Biochemist: The target is a bacterial TNase-like domain-containing protein, possibly just one domain of it, and the binder is a 67-residue minibinder.

The target sequence is: MARKETVKKIVDGDTIETSVRKRPIRIEGIDTPEKGKPGYSEAKQALGKLLKGEKVTVTPVATDQYGRTVAKVKLGNALVNNLMKKHQKK

The starting binder is: GNEDYDLSDAELVSKYGFSENPSVEEAAAKAKDVKEKYGERNYKKMLRIMDAIYGKELVKEVEKLLQ

Folding the sequences together gives this model.
């Protein structure tokens, strides 16, 4: 049975906090604009519209050098990075 | 059936799918189906999801087709 976690906070357009983990999850496959660059607020707001308060499936794929979990994140049967393609930076 | 189920975003995404480059007509057909089957509240939720995924311009066109 896939583990589901409730999204508690949108940190930015590619990073969330869930009810299950102490550390933020960096969503694999999303590369959204940095703070202060065009598109940052839109990406963060879009991720919030999709995920805040929702249950997601988190599949860890790595831990970065700062201890963040890098993970595939699904909303229902869809990978969140695929839903966020409009907000990828070039 | 009775309307106004409160569908989750996960349920809507799984039930309808969200292709990368939908036509306005494709998007409108999905939004119309939500409105007819699950009511106005879920229709507005579907439009919010489409806004997040595709942007407000597509949503405006969908709303025009369905008004």

What is the site like?

Structural biologist: It combines the target's nonpolar Ala46, Leu50, Leu75 and Leu83 with charged Lys49, Glu54 and Lys85. The binder meets it mainly through helices 1 and 3. All structures and binding changes here are computed, not measured. Each design is compared with the reference, the best binder so far.

Biochemist: What happens with Ser8 to Asn in a loop, Ala10 to Leu in helix 1 and Asp51 to Trp in helix 3?

Structural biologist: Computed binding drops sharply, and no reliable pose emerges. In the reference, Ala10 rests against target Leu75 and Asp51 forms a salt bridge with target Lys49. Added bulk or lost charge could be responsible.

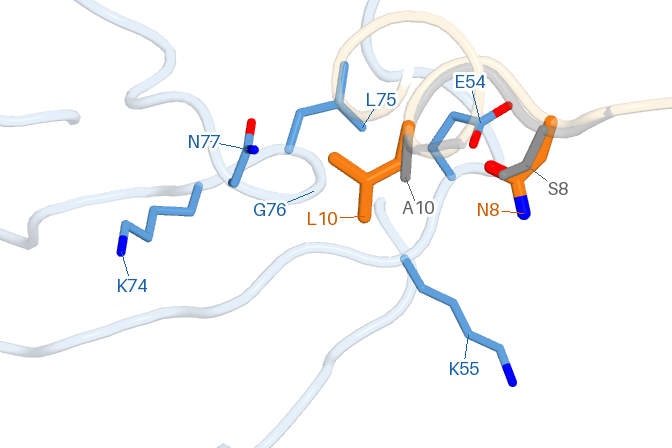
Ala10 to Leu and Ser8 to Asn are overlaid on the reference pose near target Glu54 and Leu75, with old side chains gray, new ones orange and target residues blue. Each close-up shows one of several predicted models, with close polar atoms joined by dashes; the text follows the consensus of the predictions, so the two can differ.

Biochemist: And Ala52 to Met alone, in helix 3?

Structural biologist: It comes out far behind in the prediction and cannot be placed with confidence. Ala52 nestles against target Ala46, Lys49 and Leu50, with its backbone hydrogen-bonded to target His87. That space probably suits a methyl group but not methionine.

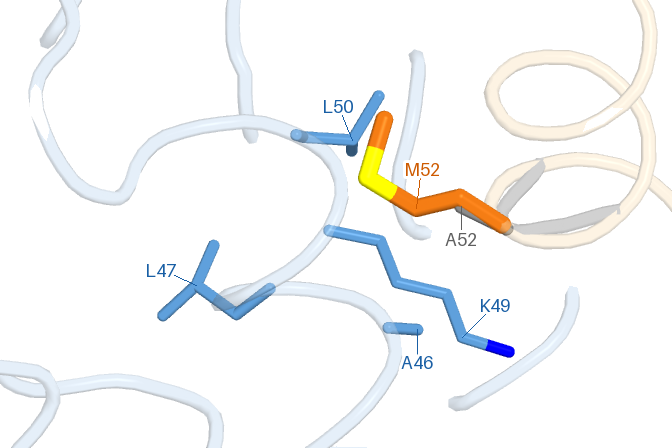
Ala52 to Met is overlaid on the reference pose beside target Ala46, Lys49 and Leu50.

Biochemist: What about Val13 to Ala in helix 1, with Asp51 to Glu and Ile53 to Phe in helix 3?

Structural biologist: The modelled interaction gets much weaker, leaving the pose uncertain. Ile53 lies against target Leu50 and Leu83, where a rigid ring may not fit, though the other edits could also contribute.

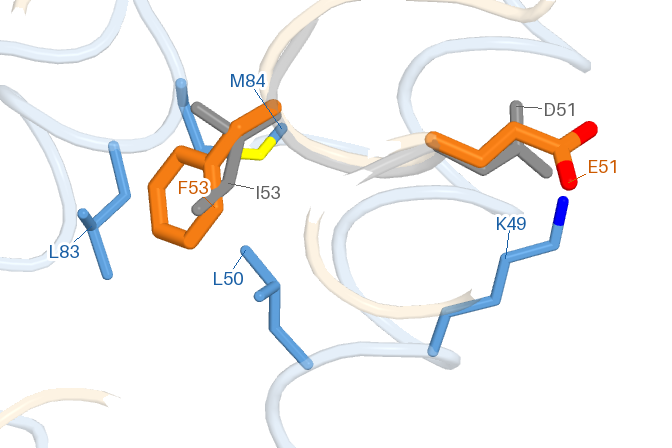
Ile53 to Phe and Asp51 to Glu are overlaid on the reference pose near target Lys49, Leu50 and Leu83.

Biochemist: How does Asp9 to Gln in helix 1 fare?

Structural biologist: Computed binding goes up greatly, and this design becomes the reference. Asp9 holds a negative charge close to target Glu54, so neutral glutamine probably relieves repulsion. It still lies against target Glu54 and Leu75, and trades a backbone hydrogen bond with Glu54 for a bond to the backbone of target Lys49.

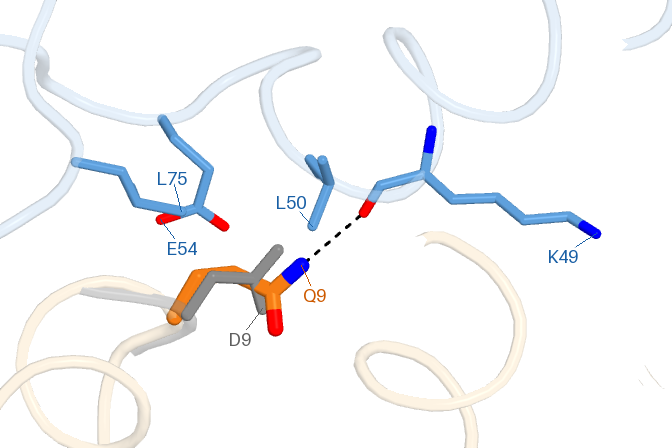
Asp9 to Gln is shown with target Lys49, Glu54 and Leu75.

Biochemist: What of Gln9 to Lys, Glu20 to Asp in a loop, and Ile49 to Val in helix 3?

Structural biologist: Predicted binding is about level, so the reference stands. Lys9 gains a salt bridge to target Glu54, and Asp20 preserves the one to target Lys85. Losses elsewhere may offset the gain, including Ala52's contacts with target Ala46 and His87.

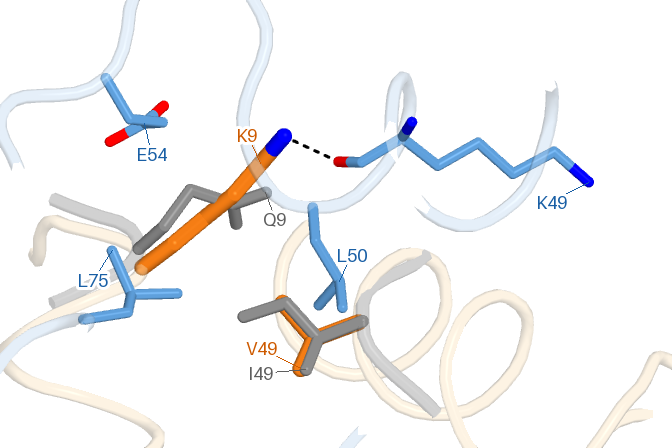
Gln9 to Lys and Ile49 to Val appear with target Leu50 and Glu54.

Biochemist: And Arg48 to Met and Ala52 to Arg in helix 3, with Gly55 to Leu in the following loop?

Structural biologist: That design falls far behind in the prediction, without a dependable pose. Methionine lacks the polar group that Arg48 can offer the backbone of target Lys49. Crowding at binder position 52 is also plausible, as with the earlier methionine there.

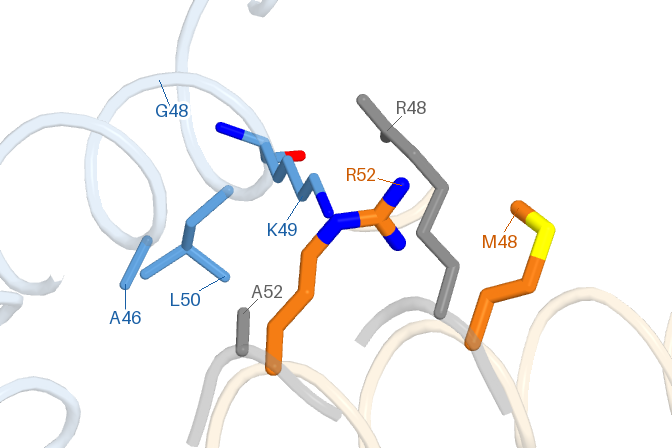
Ala52 to Arg and Arg48 to Met appear with target Ala46, Lys49 and Leu50.

Biochemist: What about Ser14 to Ala in helix 1, Glu20 to Ile and Arg48 to Gln?

Structural biologist: Computed binding goes down steeply. Gln48 keeps arginine's contacts, but Ser14's hydrogen bond to the backbone of target Asn77 disappears, as does Glu20's salt bridge with target Lys85. Nonpolar side chains can supply neither, which likely explains the drop.

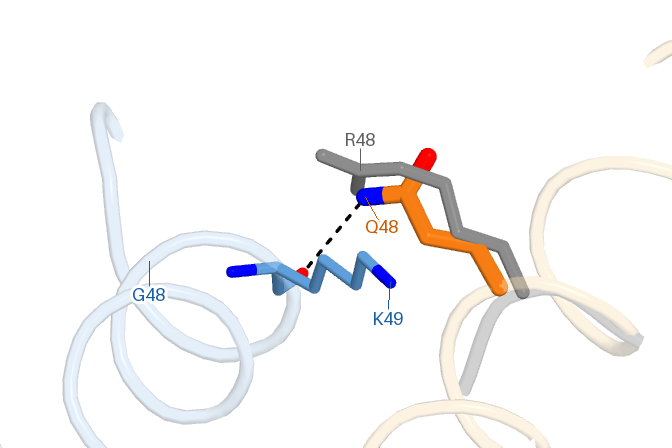
Arg48 to Gln is shown beside target Gly48 and Lys49.

Biochemist: And Gln9 to Met, Glu20 to Lys and, in helix 3, Tyr54 to Leu?

Structural biologist: The modelled interaction gets weaker. Met9 adds packing against target Leu50 but gives up glutamine's hydrogen bond, and Leu54 loses a backbone hydrogen bond to target Lys86. Lys20 no longer engages target Lys85, plausibly because both are positive.

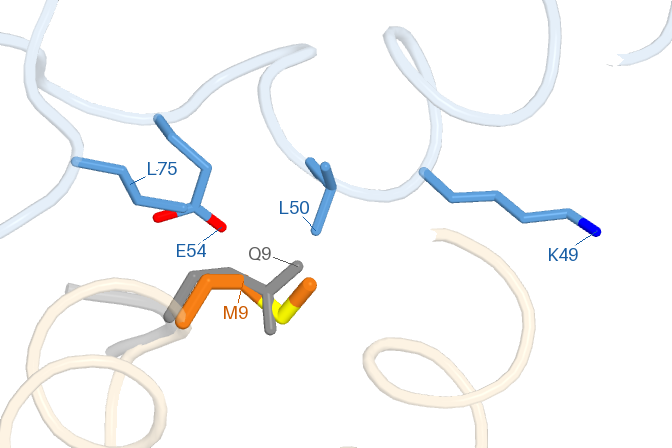
Gln9 to Met is shown with target Leu50, Glu54 and Leu75.

Biochemist: What do the loop edits Ser8 to Ala and Ser23 to Thr do alongside Arg48 to Lys?

Structural biologist: The design comes out ahead in the prediction, so all three enter the reference. Neither loop residue holds a stable target contact, and Lys48 leans on target Lys49 without arginine's hydrogen bond. Gln9 leaves target Leu75 and gains a bond to the backbone of target Leu50. These contacts don't clearly explain the improvement.

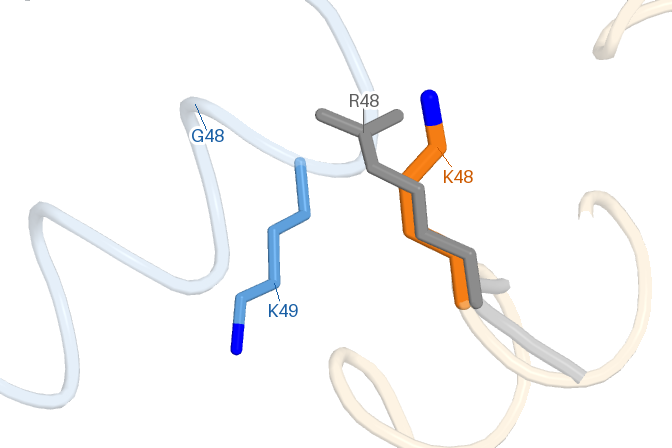
Arg48 to Lys is shown beside target Gly48 and Lys49.

Biochemist: How about Gln9 to Ala, Ser14 to Ala and Glu20 to Tyr?

Structural biologist: Computed binding falls a long way. The alanines forfeit hydrogen bonds to the target backbone at Lys49, Leu50 and Asn77, while Tyr20 touches target Lys85 without pairing with its charge. Tyr54's bond to target Lys86 also goes. The polar losses probably add up.

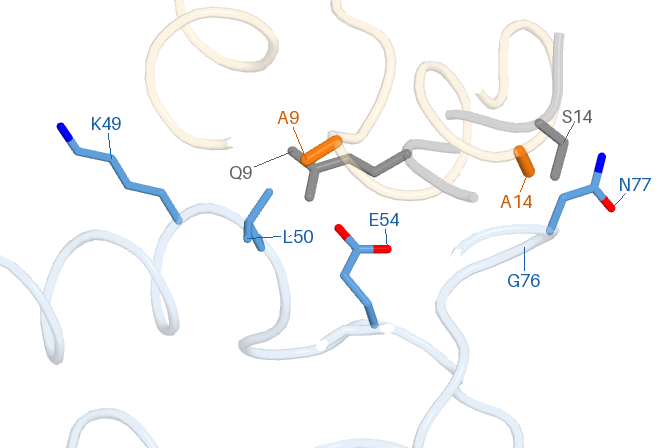
Gln9 to Ala and Ser14 to Ala appear with target Lys49, Leu50 and Asn77.

Biochemist: And Val13 to Phe by itself?

Structural biologist: The modelled interaction becomes far weaker. Valine only grazes target Leu75, Ala78 and Leu83, whereas phenylalanine presses against them. However, Ser14 loses its bond to target Asn77, suggesting that the ring gains packing by displacing its neighbour.

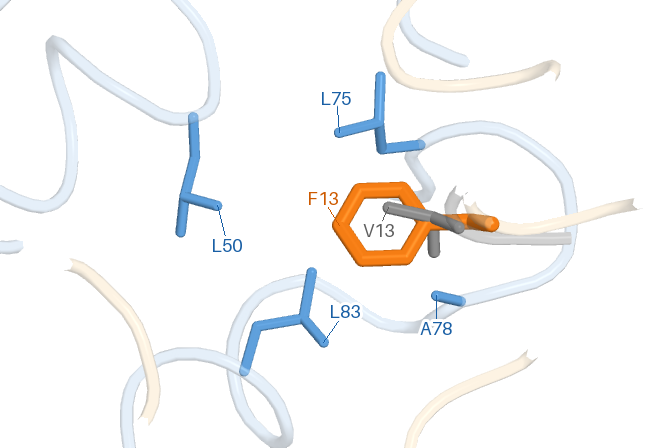
Val13 to Phe is shown among target Leu75, Ala78 and Leu83.

Biochemist: What about Lys48 to Gln, Ile53 to Tyr and Tyr54 to Gln?

Structural biologist: It lands far behind in the prediction, with no trustworthy pose. Tyrosine brings a ring and a hydroxyl where Ile53 meets the target's leucines. That echoes the design with phenylalanine there, although neither isolates the position.

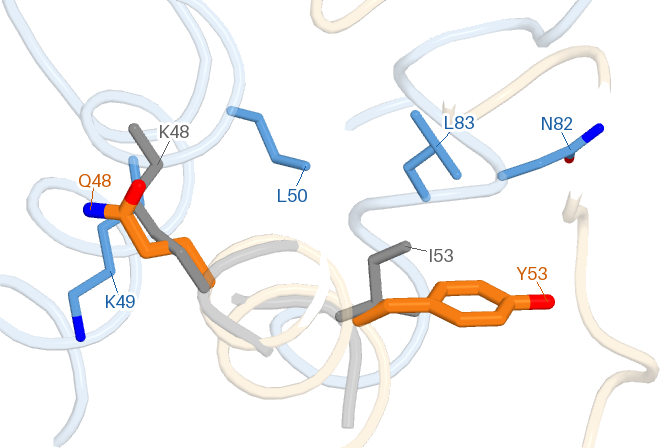
Ile53 to Tyr and Lys48 to Gln appear with target Lys49, Leu50 and Leu83.

Biochemist: And Glu20 to Lys, Lys48 to Leu and Asp51 to Asn?

Structural biologist: Computed binding goes down heavily. Leu48 still touches target Lys49 and Asn51 hydrogen-bonds to it, but the salt bridges to target Lys49 and Lys85 are gone, along with Gln9's bond to target Leu50. Lost charge pairing is a likely cause.

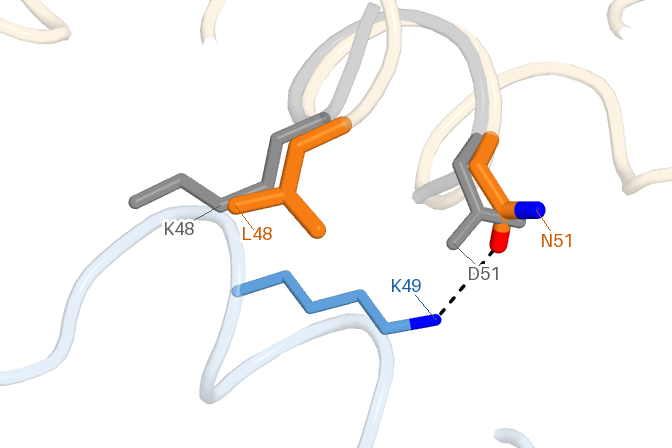
Asp51 to Asn and Lys48 to Leu appear beside target Lys49.

Biochemist: What follows from Ala10 to Met, Glu20 to Asp and Lys48 to Pro?

Structural biologist: The modelled interaction weakens greatly, and the pose is unresolved. Asp20 keeps its salt bridge in an earlier design, so the likelier culprits are proline disrupting helix 3 and methionine crowding target Leu75.

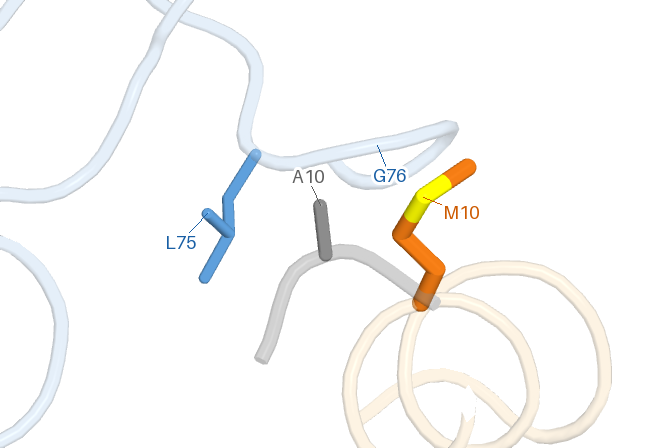
Ala10 to Met is overlaid on the reference pose near target Leu75 and Gly76.

Biochemist: And Gln9 to Lys, Ser14 to Gln and Glu20 to Tyr?

Structural biologist: This comes out far behind in the prediction, with no convincing placement. Lys9 seems tolerated earlier. Tyrosine, however, cannot form a salt bridge with target Lys85, and glutamine may be too long to reproduce serine's bond to target Asn77.

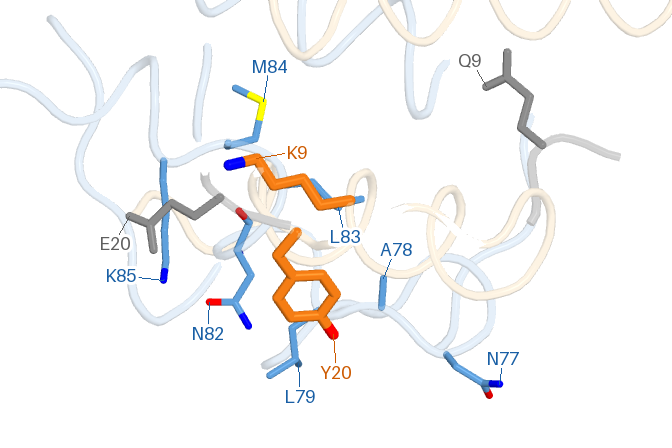
Gln9 to Lys and Glu20 to Tyr are overlaid on the reference pose with target Asn77, Leu83 and Lys85.

Biochemist: What about Glu3 to Tyr in a loop, Gln9 to Asn and Lys48 to Arg?

Structural biologist: Computed binding goes up, making this the reference. Asn9 keeps the bonds to the backbone of target Lys49 and Leu50, adds hydrogen bonds with target Glu54 and regains contact with target Leu75. Tyr3 makes no lasting contact, Arg48 packs as lysine does, and Tyr54 loses its bond to target Lys86. The shorter amide may fit better, but its effect isn't isolated.

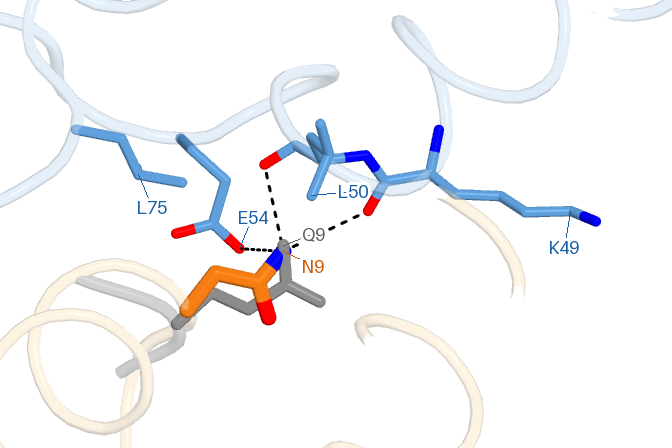
Gln9 to Asn is shown with target Lys49, Leu50, Glu54 and Leu75.

Biochemist: Which design is best overall?

Structural biologist: That one, which is far ahead of the start in the prediction and has a confidently modelled interface. It carries Glu3 to Tyr, Ser8 to Ala, Asp9 to Asn and Ser23 to Thr, with Arg48 restored.

Its sequence is: GNYDYDLANAELVSKYGFSENPTVEEAAAKAKDVKEKYGERNYKKMLRIMDAIYGKELVKEVEKLLQ

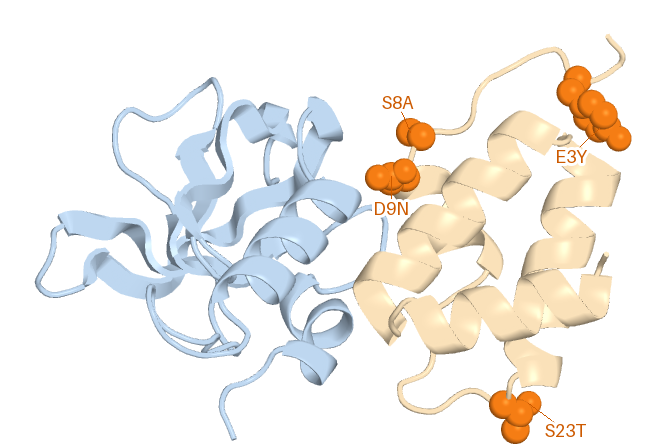
The final complex shows the target in pale blue and the binder in pale orange, with side chains that differ from the start as orange spheres.

Biochemist: So what does this target want from a binder?

Structural biologist: The predictions favor a neutral amide at binder position 9, hydrogen-bonding to the target backbone without repelling target Glu54. They favor serine at 14 for target Asn77, and acids at 20 and 51 for target Lys85 and Lys49. Arginine or lysine serves at 48. Nonpolar contact appears best supplied by alanine at 10 and 52 and isoleucine at 53.

Single edits argue most clearly against aspartate at 9, phenylalanine at 13 and methionine at 52. Combined edits also suggest avoiding bulk at 10, rings at 53, proline in helix 3 and the loss of either salt bridge.